A glutamate in a loop near the N-terminus marks the centre of this site on the ChsH2 C-terminal OB-fold domain-containing protein. The binder is an antibody Fv, numbered sequentially along each chain. Every structure and outcome here is a prediction, and none rests on a measurement.

Target sequence: METLLKPTLYTSEGALLGGRCTCGHVFFPMQGHGCEVCGRHGADLQPMALTGRGKLLSSTVVHLHADKARATPFTIGKIALTDGPVVRTLLVDPVQQIAPGTEMVTALVPVGTGDDGSAILDLRFKPEH

Starting Fv: VH: QVQLQESGPGLVKPSETLSLTCTVSGFSVSSSNLHWVRQAPGKGLEWLGVIDYNGEIFYNTPFTSRLTISVDTSKNQFSLKLSSVTAADTAVYYCARSDPKGDGHWGQGTLVTVSS VL: EIVLTQSPDFQSVTPKEKVTITCRASQSVYAALHWYQQKPDQSPKLLIKHAYQLASGIPSRFSGSGSGTDFTLTINSLEAEDAATYYCQQALVYPFTFGQGTKLEIK

Modelled complex:
Amino acid sequence: METLLKPTLYTSEGALLGGRCTCGHVFFPMQGHGCEVCGRHGADLQPMALTGRGKLLSSTVVHLHADKARATPFTIGKIALTDGPVVRTLLVDPVQQIAPGTEMVTALVPVGTGDDGSAILDLRFKPEH
Amino acid sequence: QVQLQESGPGLVKPSETLSLTCTVSGFSVSSSNLHWVRQAPGKGLEWLGVIDYNGEIFYNTPFTSRLTISVDTSKNQFSLKLSSVTAADTAVYYCARSDPKGDGHWGQGTLVTVSS
Amino acid sequence: EIVLTQSPDFQSVTPKEKVTITCRASQSVYAALHWYQQKPDQSPKLLIKHAYQLASGIPSRFSGSGSGTDFTLTINSLEAEDAATYYCQQALVYPFTFGQGTKLEIK
């Protein structure tokens, strides 16, 4: 019934599909090309599911004058994930001011419909409350 | 510590509605993915549905017309109703919590028998 | 719906042997696959999350591997307490599904 827009990056449970190097470094997304801290690769880089939780560091509302692709404003947040990585990602609420330091959690939102009529879900972050 | 406990009648007559409640502690129902899973005697695990941490509900395909999952945040409870039951619905019913990082937490399960 | 097929259905094993159980998905689930242990009259217990990660409190003799469609649960040196039924579960996308189970018994 549902399809994930980016199934290599997250799950329906809201997990982020990251990795961990044997050196201890945690990263996102999962990749096998090389640890950015120590340079190890291959078997030293193991899949690790990260929590969908973190703290908001900053956010920016993007206003678009062109009406072609995304006519509505949207908000990008910089989030320090609980598991270590810092990510930049879309927030659920496009215009609400959210204070730095706010606890954030993942949410899956419908963004389209597939050829078979299934909902296509994409990942956002929202305040945890 | 996280705990989940199923409760409800152990015997339900055919064609009636099976109704179960899961009482949770150690976390809020509104902050977790909450699942119902069942296991017929001697059989495997069957996923029934979920209410996710955003409040969205998803049912397994065979149950979409008969299953209702709901939450009562004031009582920290999460419920299942399965209508028009038959003997095929006899099973141990589990409630379970999942989160993106943590371990899955399961209730102890409750046997529901569908019999005349 | 994503179908999971386990192999074998049943295995009788001597203590201290290495045991391998496989799970095949009908389509890629990437790394979003969990393994559970269930002893008689007990709730399922999470062993391995997301193909590789040992769950809290699980002995290191348990390990998981694989990605995509083919996954393996390994018990490196079987102990008597490991007699149980083992299930794989895909956790990529709802609806979630379980494998049919693999029952391990001690000789």

That glutamate is target Glu13. In the starting model, heavy-chain Ser98 hydrogen-bonds to its side chain and heavy-chain Asn33 to its backbone, while light-chain Phe96 lies against it. CDR-L3 also holds the neighbouring target Ser12, CDR-H2 meets the strand around target Thr106, and CDR-L2 covers target Pro47 and Ala49. Each mutant is compared with the parent sequence, meaning the best design up to that point.

## Mutant 1: light-chain Y94Q

Against the target, the light-chain Y94Q mutant is predicted to perform far worse than the parent sequence. In CDR-L3, Tyr94 rests against target Ser12 and hydrogen-bonds to it through its own backbone. With glutamine, the Fv cannot be placed reliably. Glutamine offers the same backbone atoms, so the ring may be what positions them. Tyrosine stays.

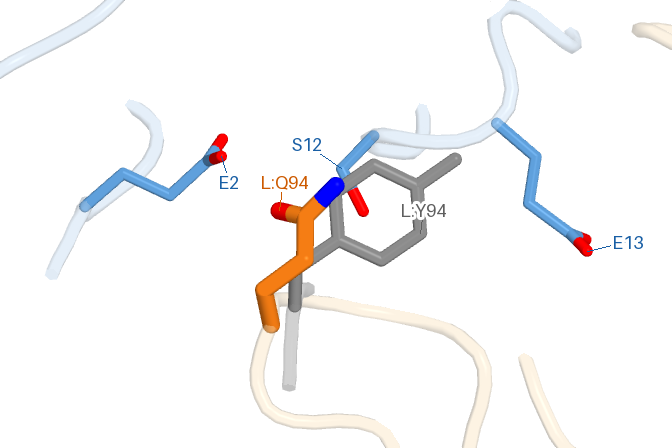
Light-chain Y94Q is shown with the old side chain in gray, the new one in orange, and target Glu2, Ser12 and Glu13 in blue. These views use one predicted model apiece and draw its polar contacts as dashes; the text counts only contacts that most of the models share.

## Mutant 2: heavy-chain D99N

When heavy-chain D99N is applied, binding to the target is expected to strengthen. Asp99 in CDR-H3 has no consistent target contact, and asparagine only grazes target Glu13. Elsewhere, heavy-chain Tyr53 loses its hydrogen bond to the target Thr106 side chain, and heavy-chain Asn54 loses contact with target Ala107. The contacts do not explain the gain, but removing a negative charge near Glu13 plausibly eases repulsion. D99N enters the parent sequence.

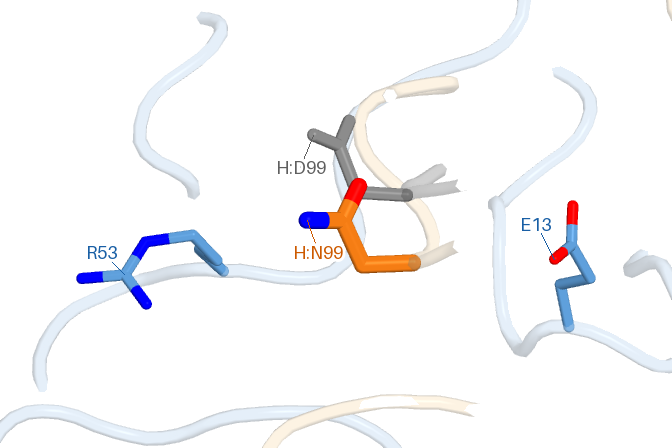
Heavy-chain D99N is shown with target Glu13 and Arg53.

## Mutant 3: light-chain Y94L

In terms of predicted binding, light-chain Y94L is a large step backward from the parent sequence. Where tyrosine supplies packing and a backbone hydrogen bond at target Ser12, leucine yields no trustworthy model of the complex. Leucine is hydrophobic but branched and shorter, which suggests that a greasy side chain cannot stand in for the flat ring. The replacement is dropped.

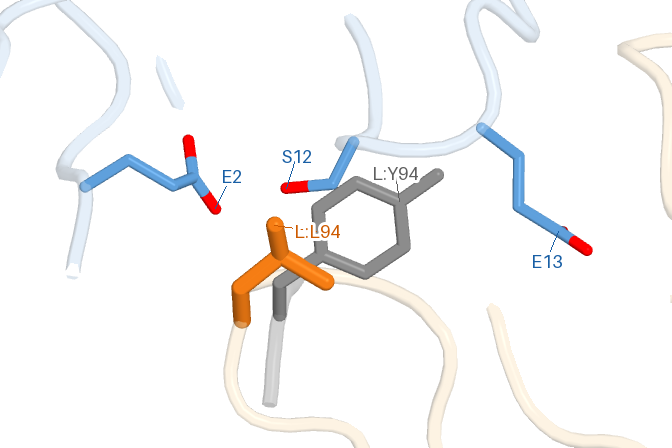
Light-chain Y94L appears beside target Glu2, Ser12 and Glu13.

## Mutant 4: heavy-chain N99Q

After heavy-chain N99Q, the computed affinity for the target is much lower. Asn99 sits at the fringe of target Glu13, and the glutamine mutant has no dependable binding arrangement. The replacement keeps the amide and adds a methylene, so this part of CDR-H3 may have little room for extra length. Asparagine stays.

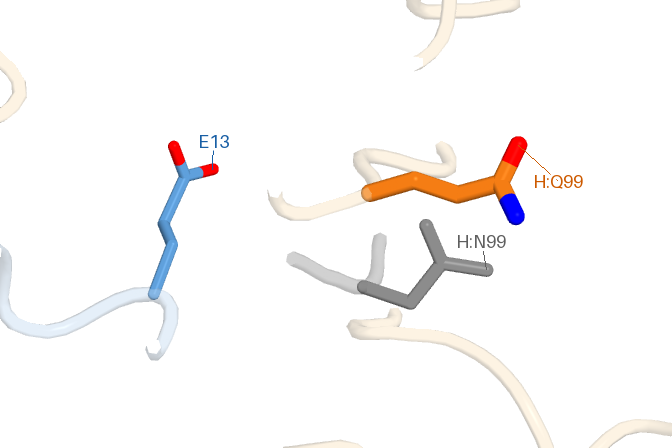
Heavy-chain N99Q is drawn with target Glu13.

## Mutant 5: heavy-chain D52W

The heavy-chain D52W mutant is predicted to fare much worse against the target than the parent sequence. Asp52 in CDR-H2 makes only glancing contact with target Leu108, and with tryptophan the position of the Fv becomes uncertain. The bulky indole may crowd the interface or disturb the loop carrying heavy-chain Tyr53 and Asn54. Aspartate is retained.

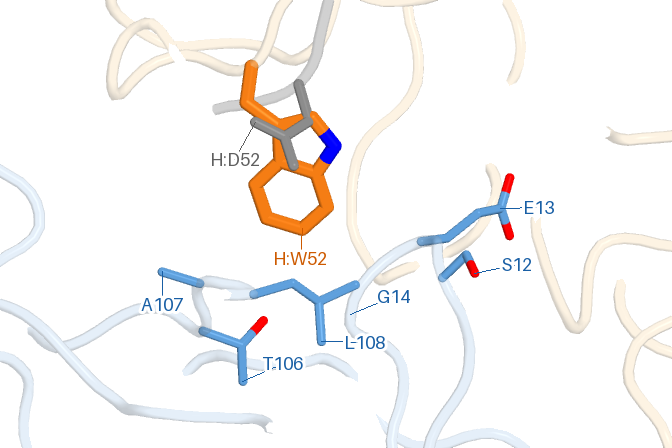
Heavy-chain D52W is shown among target Ser12, Glu13, Gly14, Thr106, Ala107 and Leu108.

## Mutant 6: light-chain Y94M

With light-chain Y94M applied, contact with the target is expected to weaken sharply. No credible interface emerges to replace the one in which tyrosine holds target Ser12. Flexible methionine joins polar glutamine and branched leucine as a poor substitute, supporting the inference that this position needs tyrosine's aromatic shape. The parent sequence stands.

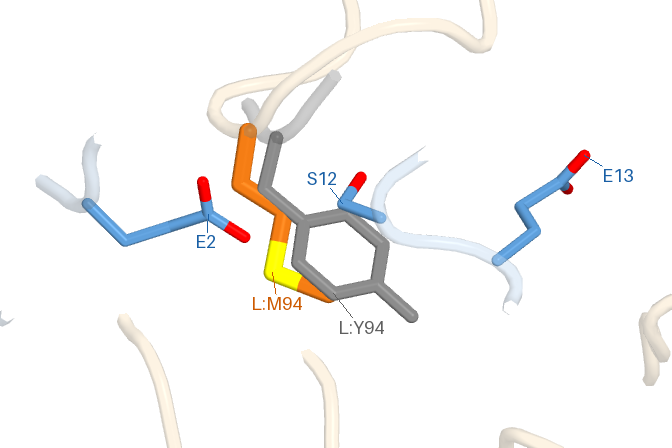
Light-chain Y94M is drawn with target Glu2, Ser12 and Glu13.

## Mutant 7: light-chain A91T

For modelled binding, light-chain A91T is a step backward from the parent sequence. Ala91 in CDR-L3 lightly brushes target Thr11 and Glu13, whereas threonine presses against Glu13. Closer contact need not be favorable: the branched side chain may intrude on a glutamate already surrounded by Fv residues. Alanine stays.

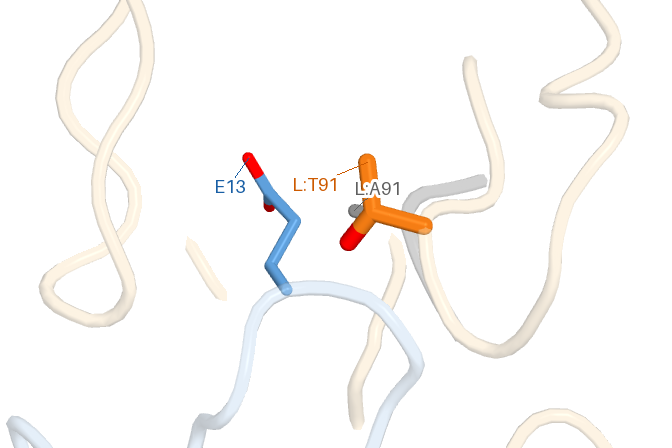
Light-chain A91T appears next to target Glu13.

## Mutant 8: heavy-chain H35T

After heavy-chain H35T, the predicted affinity is far lower. His35 in CDR-H1 only just reaches target Glu13, yet the threonine mutant cannot be placed with any certainty. So slight a contact does not explain the loss. This position typically lies near the junction of the variable domains, where histidine may support the surface that receives Glu13. It is retained.

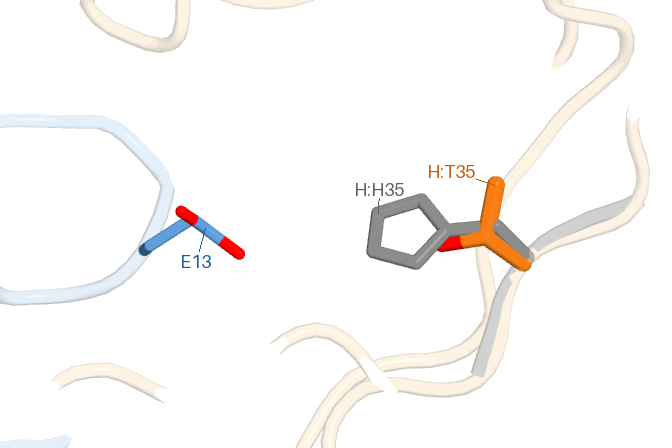
Heavy-chain H35T is laid onto the pose of the parent sequence, beside target Glu13.

## Mutant 9: light-chain H50V

Against the target, the light-chain H50V mutant is computed to perform far worse than the parent sequence. Both side chains at this CDR-L2 position lie against target Ala49, but contacts shift elsewhere. Heavy-chain Tyr53 gains hydrogen bonds to target Thr106 and the Ala107 backbone, and light-chain His34 bonds to target Glu13. Meanwhile, heavy-chain Pro100 loses its packing with target Glu13 and Ala15, as does heavy-chain Phe58 with target Leu121. The smaller valine may let the Fv settle differently, at a cost the new bonds do not repay. Histidine stays.

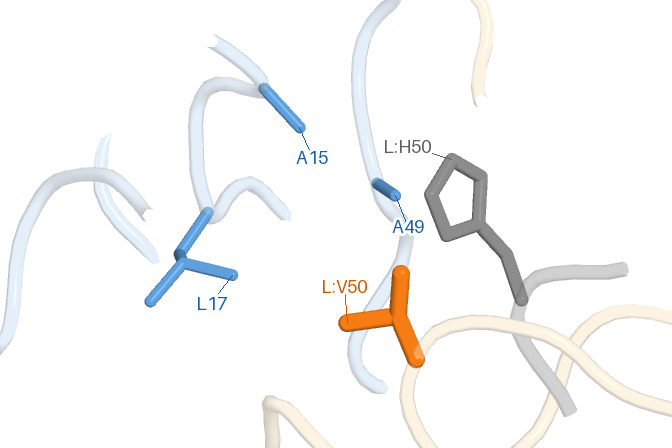
Light-chain H50V is shown with target Ala15, Leu17 and Ala49.

## Mutant 10: light-chain H50A

When light-chain H50A is applied, modelled binding weakens greatly. The ring that covers target Ala49 is cut back to a methyl group, and no well-defined complex results. Together with the valine result, this suggests that histidine's reach or polarity helps seat CDR-L2 on the target strand. The replacement is dropped.

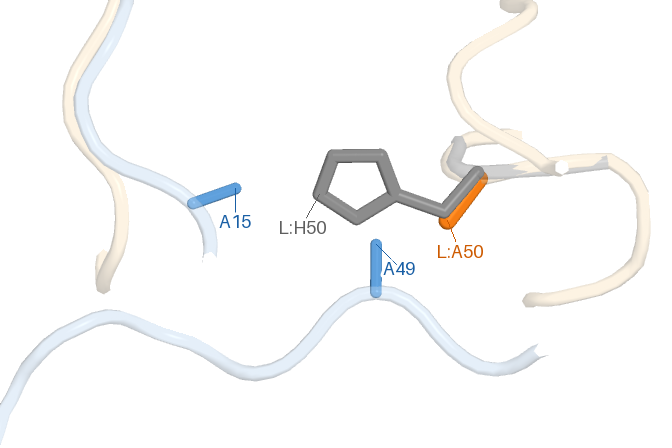
Light-chain H50A is overlaid on the pose of the parent sequence, with target Ala15 and Ala49.

## Mutant 11: light-chain Y52N

In terms of predicted binding, light-chain Y52N is neither a gain nor a loss. Tyr52 in CDR-L2 skims target Pro47 and Met48, and asparagine keeps a faint contact with Pro47. The ring appears to contribute little here, so a small polar residue serves about as well. The parent sequence keeps tyrosine.

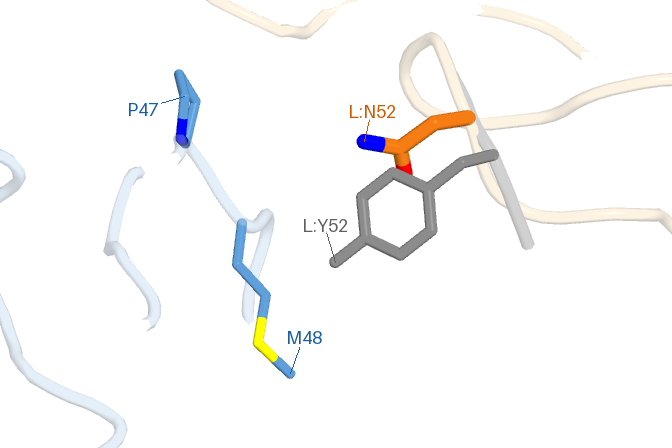
Light-chain Y52N appears with target Pro47 and Met48.

## Mutant 12: light-chain L92Q

After light-chain L92Q, the expected affinity is lower. Leu92 in CDR-L3 shares a backbone-to-backbone hydrogen bond with target Ser12. Glutamine keeps it, adds bonding from its backbone to the Ser12 side chain, and hydrogen-bonds to the backbone of target Pro7 and Tyr10. Light-chain Ala32 also gains contact with target Thr11. However, light-chain Tyr94 loses its bond to Ser12, and light-chain Ala31 leaves target Pro47. Those losses, and the cost of stripping water from an amide, may outweigh the additions. Leucine stays.

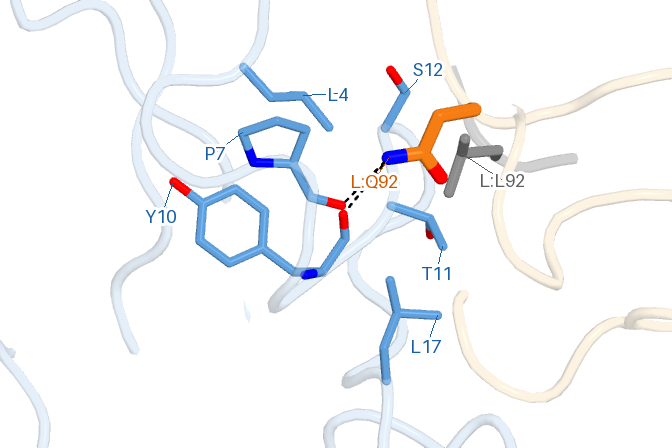
Light-chain L92Q is drawn among target Leu4, Pro7, Tyr10, Thr11, Ser12 and Leu17.

## Mutant 13: light-chain P95I

The light-chain P95I mutant is predicted to perform much worse than the parent sequence. Pro95 leans on target Met1, while isoleucine leaves the binding orientation unresolved. Proline here commonly sets the turn of CDR-L3, so replacing it may displace the neighbouring light-chain Tyr94 and Phe96. Proline is retained.

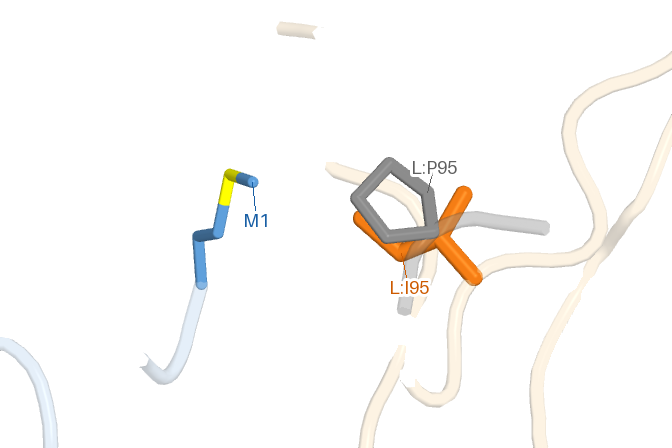
Light-chain P95I is shown beside target Met1.

## Mutant 14: heavy-chain E56N

With heavy-chain E56N applied, contact with the target is predicted to strengthen. Glu56 in CDR-H2 merely brushes target Pro110, whereas asparagine hydrogen-bonds to the backbone of target Leu108. The shorter, neutral amide can donate as well as accept hydrogen bonds, which probably suits this strand. Although light-chain Pro95 loses contact with target Met1, E56N joins D99N in the parent sequence.

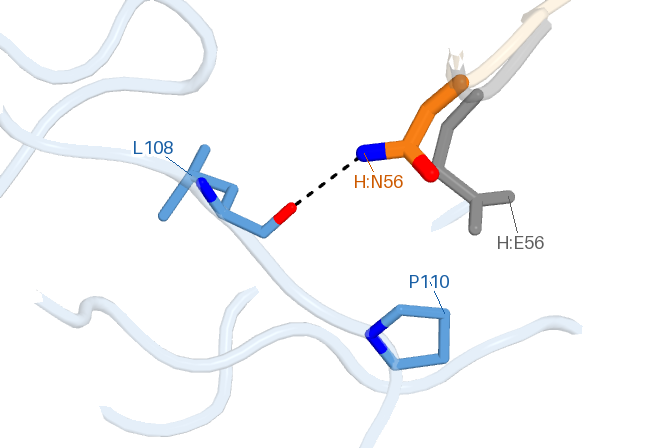
Heavy-chain E56N appears with target Leu108 and Pro110.

## Mutant 15: light-chain Y52W

For computed binding, light-chain Y52W is about level with the parent sequence. In the current parent model, Tyr52 lies against target Arg20 and hydrogen-bonds to it. Tryptophan instead rests on target Met48, apparently an even trade. As with asparagine, this position seems tolerant of different sizes and partners. Tyrosine stays.

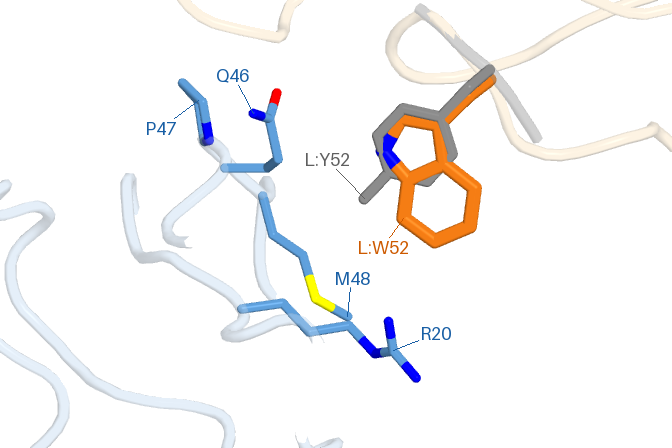
Light-chain Y52W is drawn with target Arg20, Gln46, Pro47 and Met48.

## Mutant 16: heavy-chain N99H

After heavy-chain N99H, the modelled affinity is lower. Both residues make only marginal contact with target Glu13, so the contacts do not explain the difference. Taken with aspartate and glutamine, histidine points to a preference for a side chain that is both short and uncharged. Asparagine is retained.

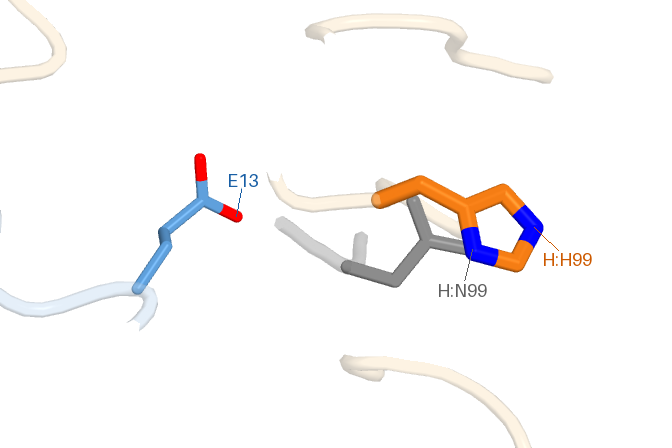
Heavy-chain N99H is shown next to target Glu13.

## Mutant 17: heavy-chain K101E

Against the target, the heavy-chain K101E mutant is predicted to perform better than the parent sequence. Lys101 in CDR-H3 lies along target Thr51. It pairs with target Asp83 in the starting model, but in the current parent its positive charge sits close to target Arg53. Glutamate keeps the Thr51 contact, settles against Arg53 and forms a salt bridge with it. Turning repulsion into attraction likely explains the gain, despite lost contact between light-chain Val93 and target Leu4. K101E is carried forward.

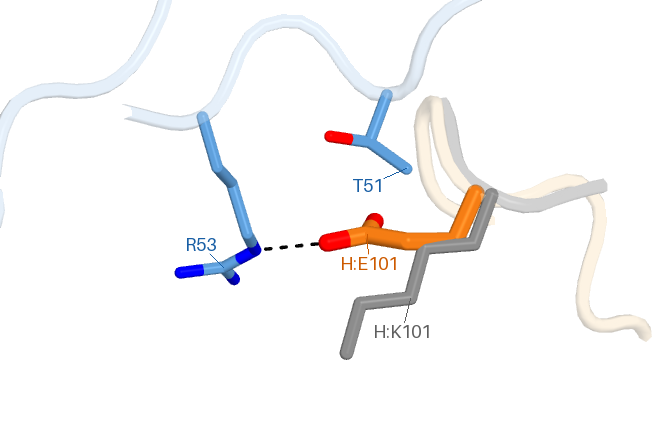
Heavy-chain K101E appears with target Thr51 and Arg53.

## The resulting design and the target's preferences

The best design overall carries heavy-chain E56N, D99N and K101E, with the light chain unchanged. It is predicted to bind far better than the starting Fv, and its interface is modelled with confidence.

Final Fv: VH: QVQLQESGPGLVKPSETLSLTCTVSGFSVSSSNLHWVRQAPGKGLEWLGVIDYNGNIFYNTPFTSRLTISVDTSKNQFSLKLSSVTAADTAVYYCARSNPEGDGHWGQGTLVTVSS VL: EIVLTQSPDFQSVTPKEKVTITCRASQSVYAALHWYQQKPDQSPKLLIKHAYQLASGIPSRFSGSGSGTDFTLTINSLEAEDAATYYCQQALVYPFTFGQGTKLEIK

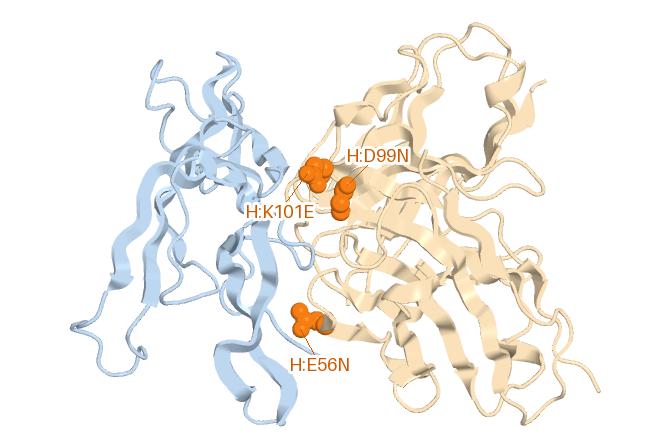
The whole final complex is shown with the target in pale blue, the binder in pale orange, and the side chains that differ from the start as orange spheres.

The predictions favor a binder built around the target loop from Ser12 to Ala15. Target Glu13 takes hydrogen bonds from small polar residues, heavy-chain Asn33 and Ser98, and is flanked by the rings of heavy-chain Pro100 and light-chain Tyr94 and Phe96. Target Ser12 bonds to the backbone of light-chain Leu92 and Tyr94. To one side, heavy-chain Tyr53, Asn54 and Phe58 cover target Thr106, Ala107, Leu121 and Lys126. To the other, light-chain Tyr30 meets target Leu17, and light-chain His50 meets target Ala49.

The modelled gains come from matching polarity and charge on the heavy chain: a short neutral amide at position 99 near target Glu13, another at 56 for the target Leu108 backbone, and an acid at 101 facing target Arg53. Light-chain position 52 is the permissive one, accepting asparagine or tryptophan with little predicted change.

The predictions also favor keeping light-chain His50, Tyr94 and Pro95 and heavy-chain His35, where every replacement tried is very costly. They argue against added bulk at light-chain position 91 and heavy-chain positions 52 and 99, where sparse contact does not appear to mean spare room. They likewise discourage replacements that add hydrogen bonds while loosening the existing hold on the Ser12 to Ala15 loop.